Student: Which surface of the target does this minibinder cover?

Tutor: The target is a cytokinin riboside 5'-monophosphate phosphoribohydrolase from Bacteroidota, and the binder covers an exposed strand edge and the neighboring loops and helices. All structures and binding effects here are computed predictions, plausible but unmeasured.

Student: Here is the target: MNICVFCSSSNAINDKYFEAAQNLGELIGKGGHNLINGGANVGLMEAATIAASKAGAKTVGIIPERMIGRSLASNNSHEVIITTDMMERKAQMRDMSDAFIALPGGFGTLEEILEVITLRQLSYHHKPIVFVNTNNFFDHLFKQFELSYVELFAKDIYRQLYFVAETPEEAMKYIENYEEVELDSKWFKVPEK

And here is the 63-residue starting binder: SLKTMRLSAEQAKAYKKRVIGKNKDALRLQEMNSNFAGMSPEEREQYRQSLREQGDPAADYFS

Backbone model:
């Protein structure tokens, strides 16, 4: 499978986040999968790339041309897709991937995982979406989701749009055993390409 | 180019080298980022402490 990982590109974070990223990368490679990510040479993103490659995964980095000029592109990706902008980068990552995983990260990570959740909600895809909740990092996000369900901004069935894994192992088990489920919306159908 | 490019690892390294050129600080940071990301927890902490003891301005970037 092509597994897309959204995560932080910061080196200044706690080592437990690096350990989870390295473990996830290793499991992707050992499981015979490929890693798709943003192609940066920083933080959890590079840690996952290095670990996945060492474990036998093909690694694909998708990075805007602008970031190459800033020396942010990884040397450890087996393939690099250079895009014209951030919007094309997100589309390429989404379109070539069979599954999506968020590790802890900042606004970019949150934007990316919420985008694929929204697209699944709207039936643009039916792919598995997983949060790896290292150190309970996402607990406040999940409290915000709960408020959205309780206050009727989101239907209760949309709890099924994502899975919360405690560990990378749990995330990989969910993805590897995933059966495609369409959360049918009688309000909206995705037009065919 | 305004078009998406799909490069092998070897082609991407050559492309990056042309774009970055001989920028010493950019090349140093690129190597530091990759080395740090491949470290164990103990190695990362030793590396952070080494940068702090040397008074290296990069210390803030890794801690």
């Amino acid at each position: 499978m092509n597994i897309c990982v959204f995560c932080s590109s910061s080196n200044a974070i706690n080592d437990k986040y690096f350990e989870a990223a390295q473990n996830l990368g290793e499991l992707i490679g050992k499981g015979g999968h490929n890693l798709i990510n943003g192609g940066a040479n920083v933080g959890l993103m590079e840690a996952a790339t290095i670990a996945a490659s060492k474990a036998g995964a093909k690694t694909v980095g998708i990075i805007p041309e602008r970031m190459i000029g800033r020396s942010l592109a990884s040397n450890n990706s087996h393939e690099v897709i250079i895009t014209t902008d951030m919007m094309e980068r997100k589309a390429q990552m989404r379109d070539m991937s069979d599954a999506f995983i968020a590790l802890p990260g900042g606004f970019g990570t949150l934007e990316e995982i919420l985008e694929v959740i929204t697209l699944r909600q709207l039936s643009y895809h039916h792919k598995p979406i997983v949060f790896v909740n290292t150190n309970n990092f996402f607990d406040h996000l999940f409290k915000q989701f709960e408020l959205s369900y309780v206050e009727l901004f989101a239907k209760d069935i949309y709890r099924q749009l994502y899975f919360v894994a405690e560990t990378p192992e749990e995330a990989m088990k969910y993805i590897e055993n995933y059966e495609e489920v369409e959360l049918d919306s009688k309000w909206f159908k995705v037009p065919e390409k | 180019s305004l078009k998406t490019m799909r490069l092998s690892a070897e082609q991407a390294k050559a492309y990056k080298k042309r774009v970055i050129g001989k920028n010493k600080d950019a090349l140093r940071l690129q190597e530091m980022n990759s080395n740090f990301a491949g470290m164990s927890p103990e190695e990362r902490e030793q590396y952070r402490q080494s940068l702090r003891e040397q008074g290296d301005p990069a210390a803030d970037y890794f801690s």

Calling the best design so far the parent, what do S1K, V19M, A37T and P41H do together?

Tutor: This mutant is predicted to bind worse. In the parent, V19 touches target I68, A37 sits against target E46 and A47, and P41 meets target D15 and E19, while S1 has no steady partner. The mutant cannot be placed reliably, so crowding at position 37 is only one possible cause.

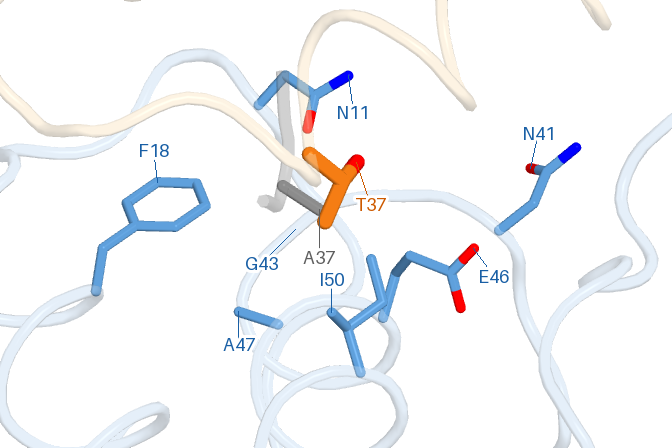
A37T, with the old side chain gray, the new one orange and target residues, including E46 and A47, blue. The close-ups each come from a single predicted structure, whose polar contacts are dashed; the text counts only contacts that most of the models share.

Student: What about L2I with F62Y?

Tutor: They are predicted to be neutral, so the parent stays. In the opening loop, I2 rests on target T84, which leucine only grazed. In helix 4, either ring at position 62 lies against target N11.

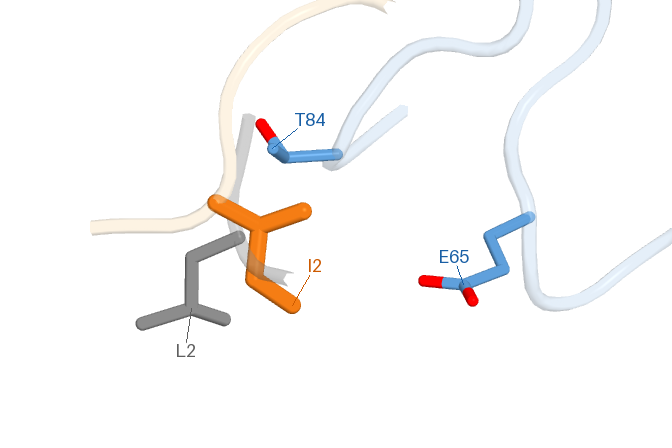
L2I beside target E65 and T84.

Student: And A9V with R44K?

Tutor: The pair is predicted to impair binding. The parent's A9 makes a backbone hydrogen bond with target H78, while R44 forms a salt bridge with target D15 and leans on target F18. A branched valine or shorter lysine might disturb these, but there is no dependable pose to tell which.

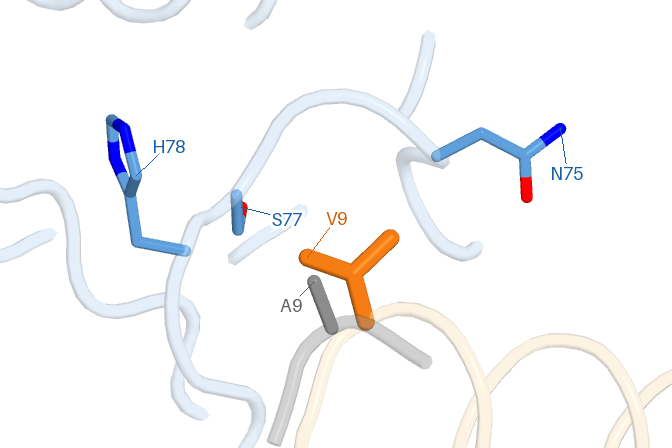
A9V near target N75, S77 and H78.

Student: What does K16Q do?

Tutor: It is predicted to improve binding and becomes the parent. In helix 1, lysine touched target I68 and A73 and hydrogen-bonded to target S74 and N75. Glutamine bonds to the backbone of target A73 instead. Binder Q30 also gains a bond to target N41, though I20 leaves target S71. A shorter, neutral amide may suit this target loop better.

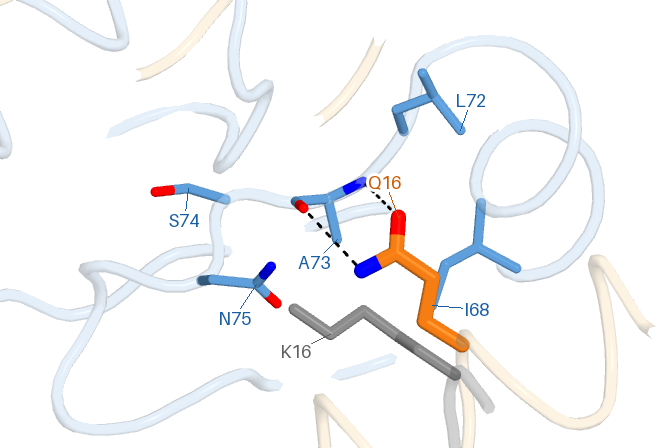
K16Q beside target I68, A73, S74 and N75.

Student: How does S34L fare?

Tutor: It is predicted to bind far worse. S34, in helix 2, hydrogen-bonds to target E46, and with leucine the binder's placement becomes uncertain. Presumably a bulky, nonpolar group fits poorly where a hydroxyl met the carboxylate.

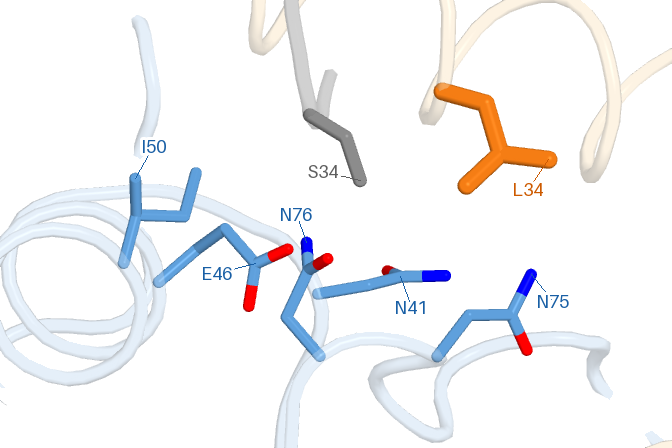
S34L near target N41, E46 and N76.

Student: And K13Q?

Tutor: Predicted binding is about unchanged, so it is not kept. Both side chains lie against target N75, and added bonds from binder N33 and S34 to target N41 and N76 bring no evident benefit.

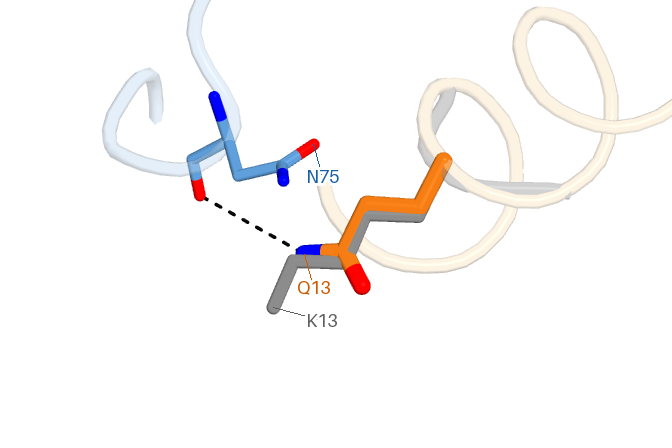
K13Q beside target N75.

Student: What happens with M5N, L7Y, Q16V and Q30F?

Tutor: Together they are predicted to be strongly deleterious. The binder's strand keeps its backbone pairing at positions 5 and 7, but N5 loses methionine's packing against target I82. V16 and F30 both give up hydrogen bonds to the backbone of target A73. The new ring's contacts with target N41, L72 and N75 apparently cannot compensate, though no single mutation can be blamed.

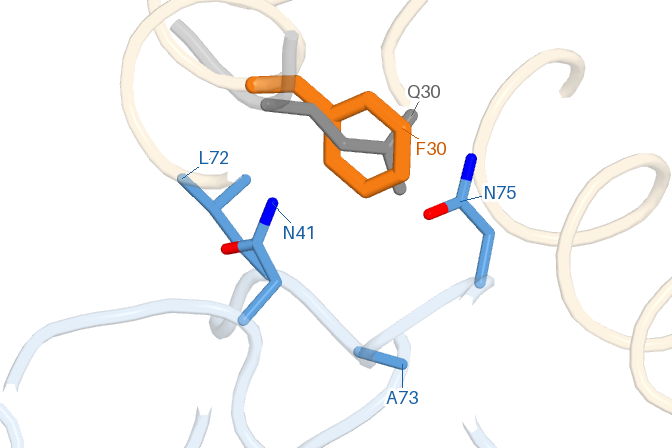
Q30F among target N41, L72, A73 and N75.

Student: What about A37D alone?

Tutor: It is predicted to impair binding severely. Alanine, in helix 2, fits against target E46 and A47 while its backbone bonds to target Q22. No trustworthy pose emerges for aspartate, which is probably too large for this spot and unwelcome near a glutamate.

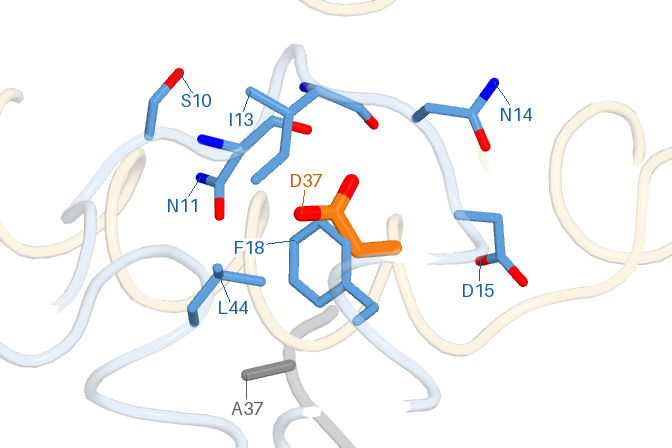
A37D laid onto the parent's pose, with target N11, D15 and F18 among the residues drawn.

Student: And L2F with Y61K?

Tutor: This mutant is predicted to bind better, and both mutations carry forward. L2 had no stable contact, whereas F2 spreads across target E65, I82, T83 and T84. Position 61 only brushes target N11 and A12, before and after. That suggests the broad ring drives the gain, although it is not tested alone and binder N33 and S34 also add hydrogen bonds.

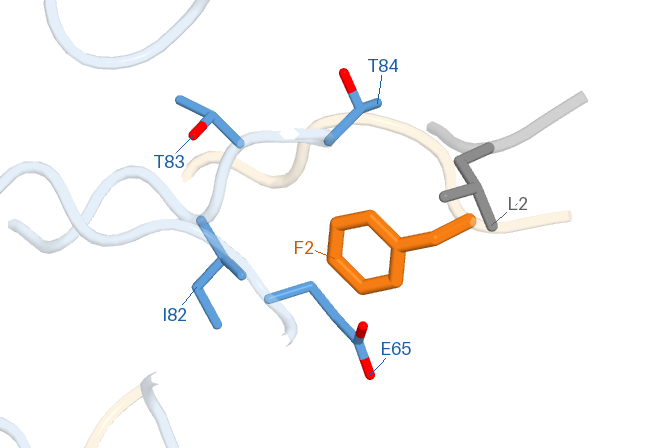
L2F beside target E65, I82, T83 and T84.

Student: What comes of F2T, R6N, A12W and V19H?

Tutor: The set is predicted to be deleterious. T2 loses the ring's packing, N6 loses arginine's salt bridge with target E79, and position 19 remains marginal. W12 reaches beyond target V80 to I63, I68, A73 and I82, but binder Q16 lets go of target A73. Tryptophan may be gaining its contacts at a neighbor's expense.

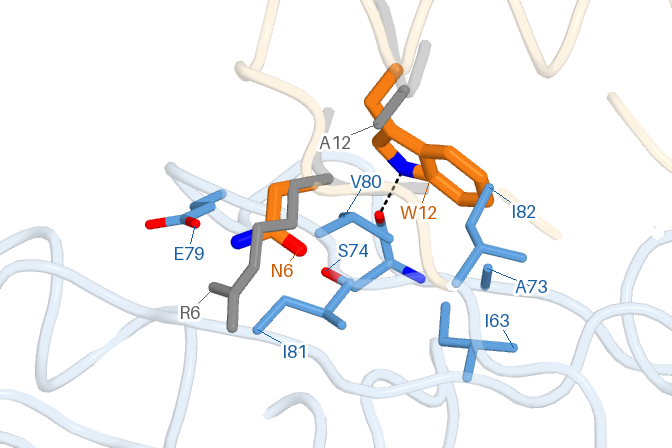
A12W and R6N near target I63, A73, E79, V80 and I82.

Student: How about T4V with Y15F?

Tutor: The mutant is predicted to bind worse. Each mutation removes a hydroxyl. V4 still touches target E88 but cannot hydrogen-bond to it, while F15 keeps tyrosine's packing against target I68 and I82. The lost bond is the likelier cause, though binder F2 and S34 also lose contacts.

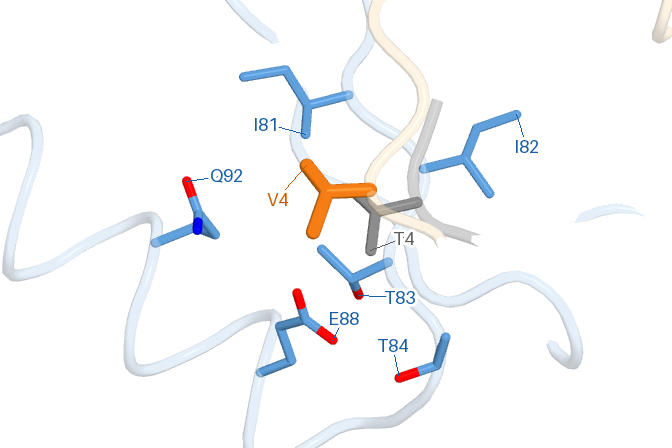
T4V near target T83, T84 and E88.

Student: And L7Y, I20Y, A26V and K61N?

Tutor: They are predicted to impair binding greatly, which the contacts do not explain. Y7 keeps leucine's contacts with target V80 and I82, Y20 adds bonds to the backbone of target I68 and S71, and positions 26 and 61 stay peripheral.

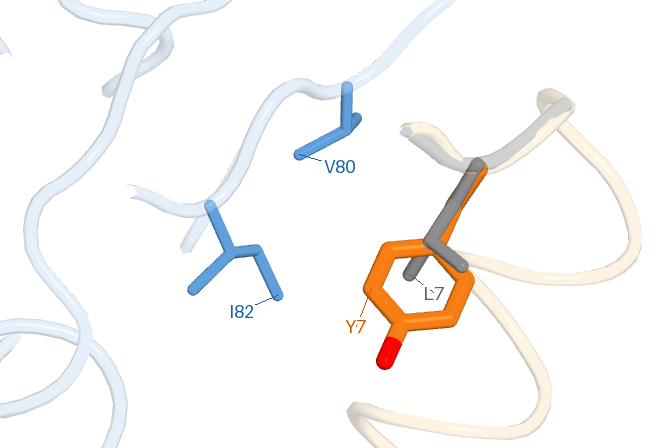
L7Y beside target V80 and I82.

Student: What do K61Q and F62V do?

Tutor: This pair is predicted to bind much worse. F62's packing against target N11 disappears and the binder shifts. Q61 now bonds to target S9 and S71, and V62's backbone to target R89, but helix 2 loses bonds to target N11, N41 and N75. The ring at position 62 may help hold the original pose.

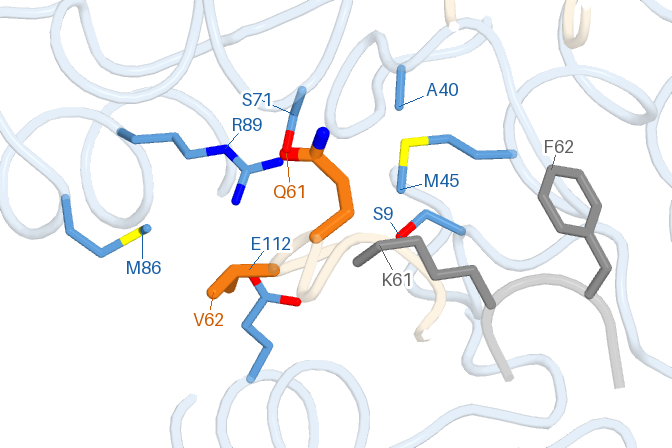
F62V and K61Q near target S9, S71 and R89, with the parent laid onto the new pose.

Student: What about S34T?

Tutor: It is predicted to be neutral, leaving the parent in place. Threonine keeps the bond to target E46 and trades target N76 for N41. Set beside leucine, this suggests the site suits a small side chain with a hydroxyl.

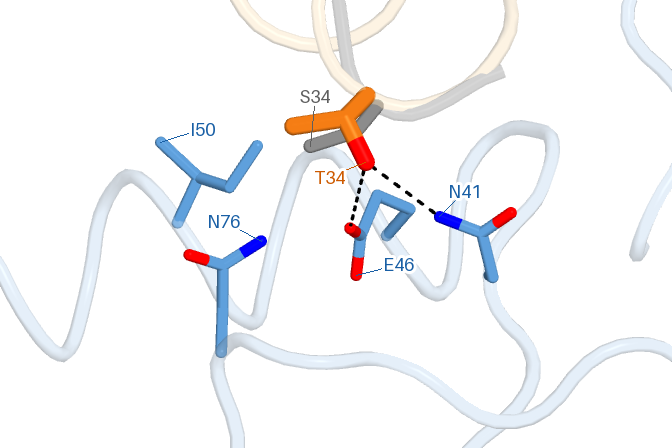
S34T near target N41, E46 and N76.

Student: And K13Q, I20V, Q30S and S34T together?

Tutor: The combination is predicted to be beneficial and becomes the parent. Q13 adds a bond to the backbone of target N75, and V20 moves from target L72 to G69 and S71. S30 bonds to target N41 and S71, where glutamine bonded to N41 and N75, and T34 holds target E46. Binder Q16 also gains contacts with target I68, S71 and L72. Since K13Q and S34T were each neutral alone, the gain may come from the smaller residues at 20 and 30, or from the combination.

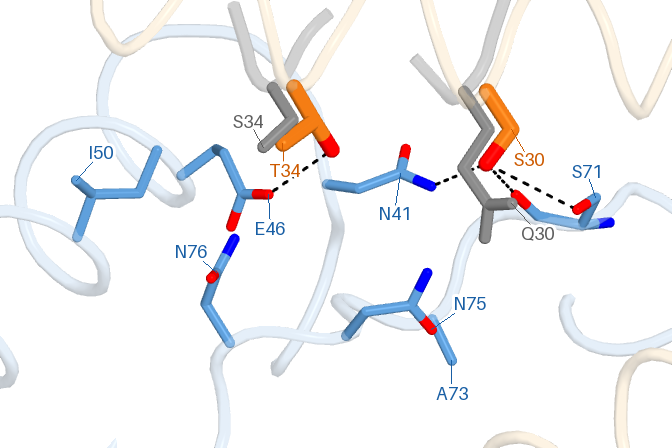
Q30S and S34T among target N41, E46, S71 and N75.

Student: How does Q54N fare?

Tutor: It is predicted to bind about as well, and is not kept. Neither amide at this helix 3 position steadily reaches the target.

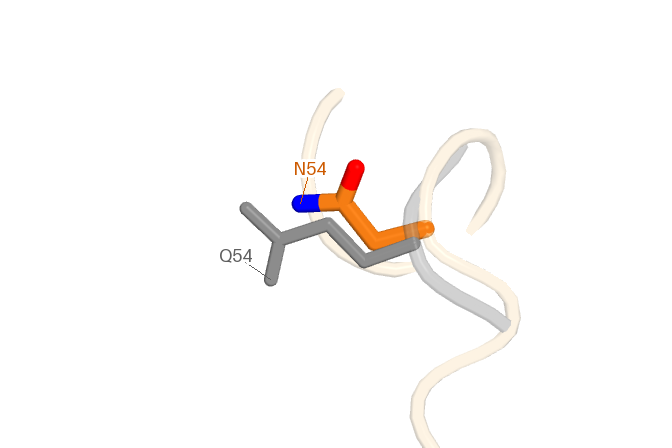
Q54N, with no target residue close enough to draw.

Student: What about A9L, A12L, Q13A and F36Y?

Tutor: These are predicted to be highly deleterious. L9 loses the backbone bond with target H78, and A13 loses target N75. L12 adds target A73 to its contact with V80, while binder Q16 sheds its recent gains. Y36 lies on target N11 and F18 as phenylalanine did. The leucines may unseat helix 1, but neither is tested alone.

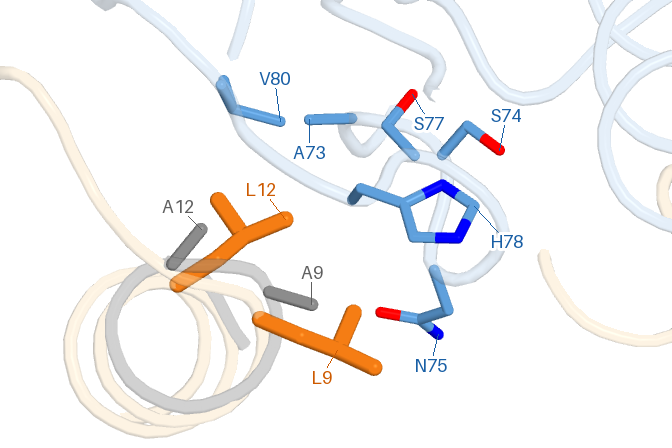
A12L and A9L near target A73, N75, H78 and V80.

Student: And R6Y with L7F?

Tutor: That mutant is predicted to bind far worse. Y6 retains contacts with target I81 and Q92, and F7 with target V80 and I82, so the local contacts offer no explanation. However, binder Q13 loses its bond to target N75, and Q16 leaves target I68 and S71. Bulk on the strand may be displacing helix 1.

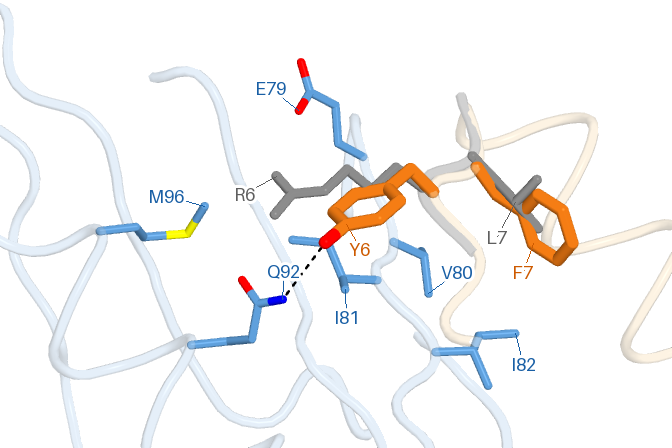
R6Y and L7F beside target V80, I81, I82 and Q92.

Student: Which design comes out best overall?

Tutor: The one carrying L2F, K13Q, K16Q, I20V, Q30S, S34T and Y61K. Its interface is confidently modelled, and it is predicted to bind far better than the start.

Its sequence is: SFKTMRLSAEQAQAYQKRVVGKNKDALRLSEMNTNFAGMSPEEREQYRQSLREQGDPAADKFS

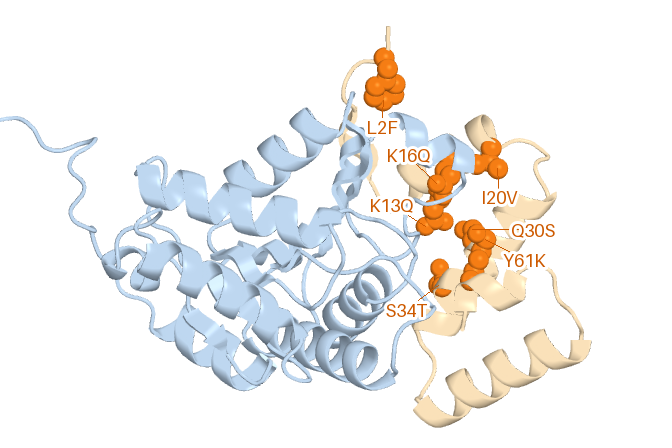
The final complex, with the target pale blue, the binder pale orange and side chains that differ from the start as orange spheres.

Student: So what does this target want from a binder?

Tutor: The predictions favor backbone pairing from binder positions 5, 7 and 9 to target I82, V80 and H78, flanked by phenylalanine at 2 and a hydroxyl at 4 for target E88. Along target I68 to N75, they favor glutamine at binder position 16, with compact residues at 20 and 30 as part of a combination.

In helix 2, they favor serine or threonine at 34 for target E46, and alanine at 37. The modelled interface also rests on binder N33 bonding to target N11 and N41, rings at 36 and 62 against target N11, and arginines at 44 and 48 paired with target D15.

The clearest things to avoid are leucine at 34 and aspartate at 37. With less certainty, because those mutations came in groups, the predictions also disfavor aromatics at 7, larger residues at 9 and 12, and losing the ring at 62.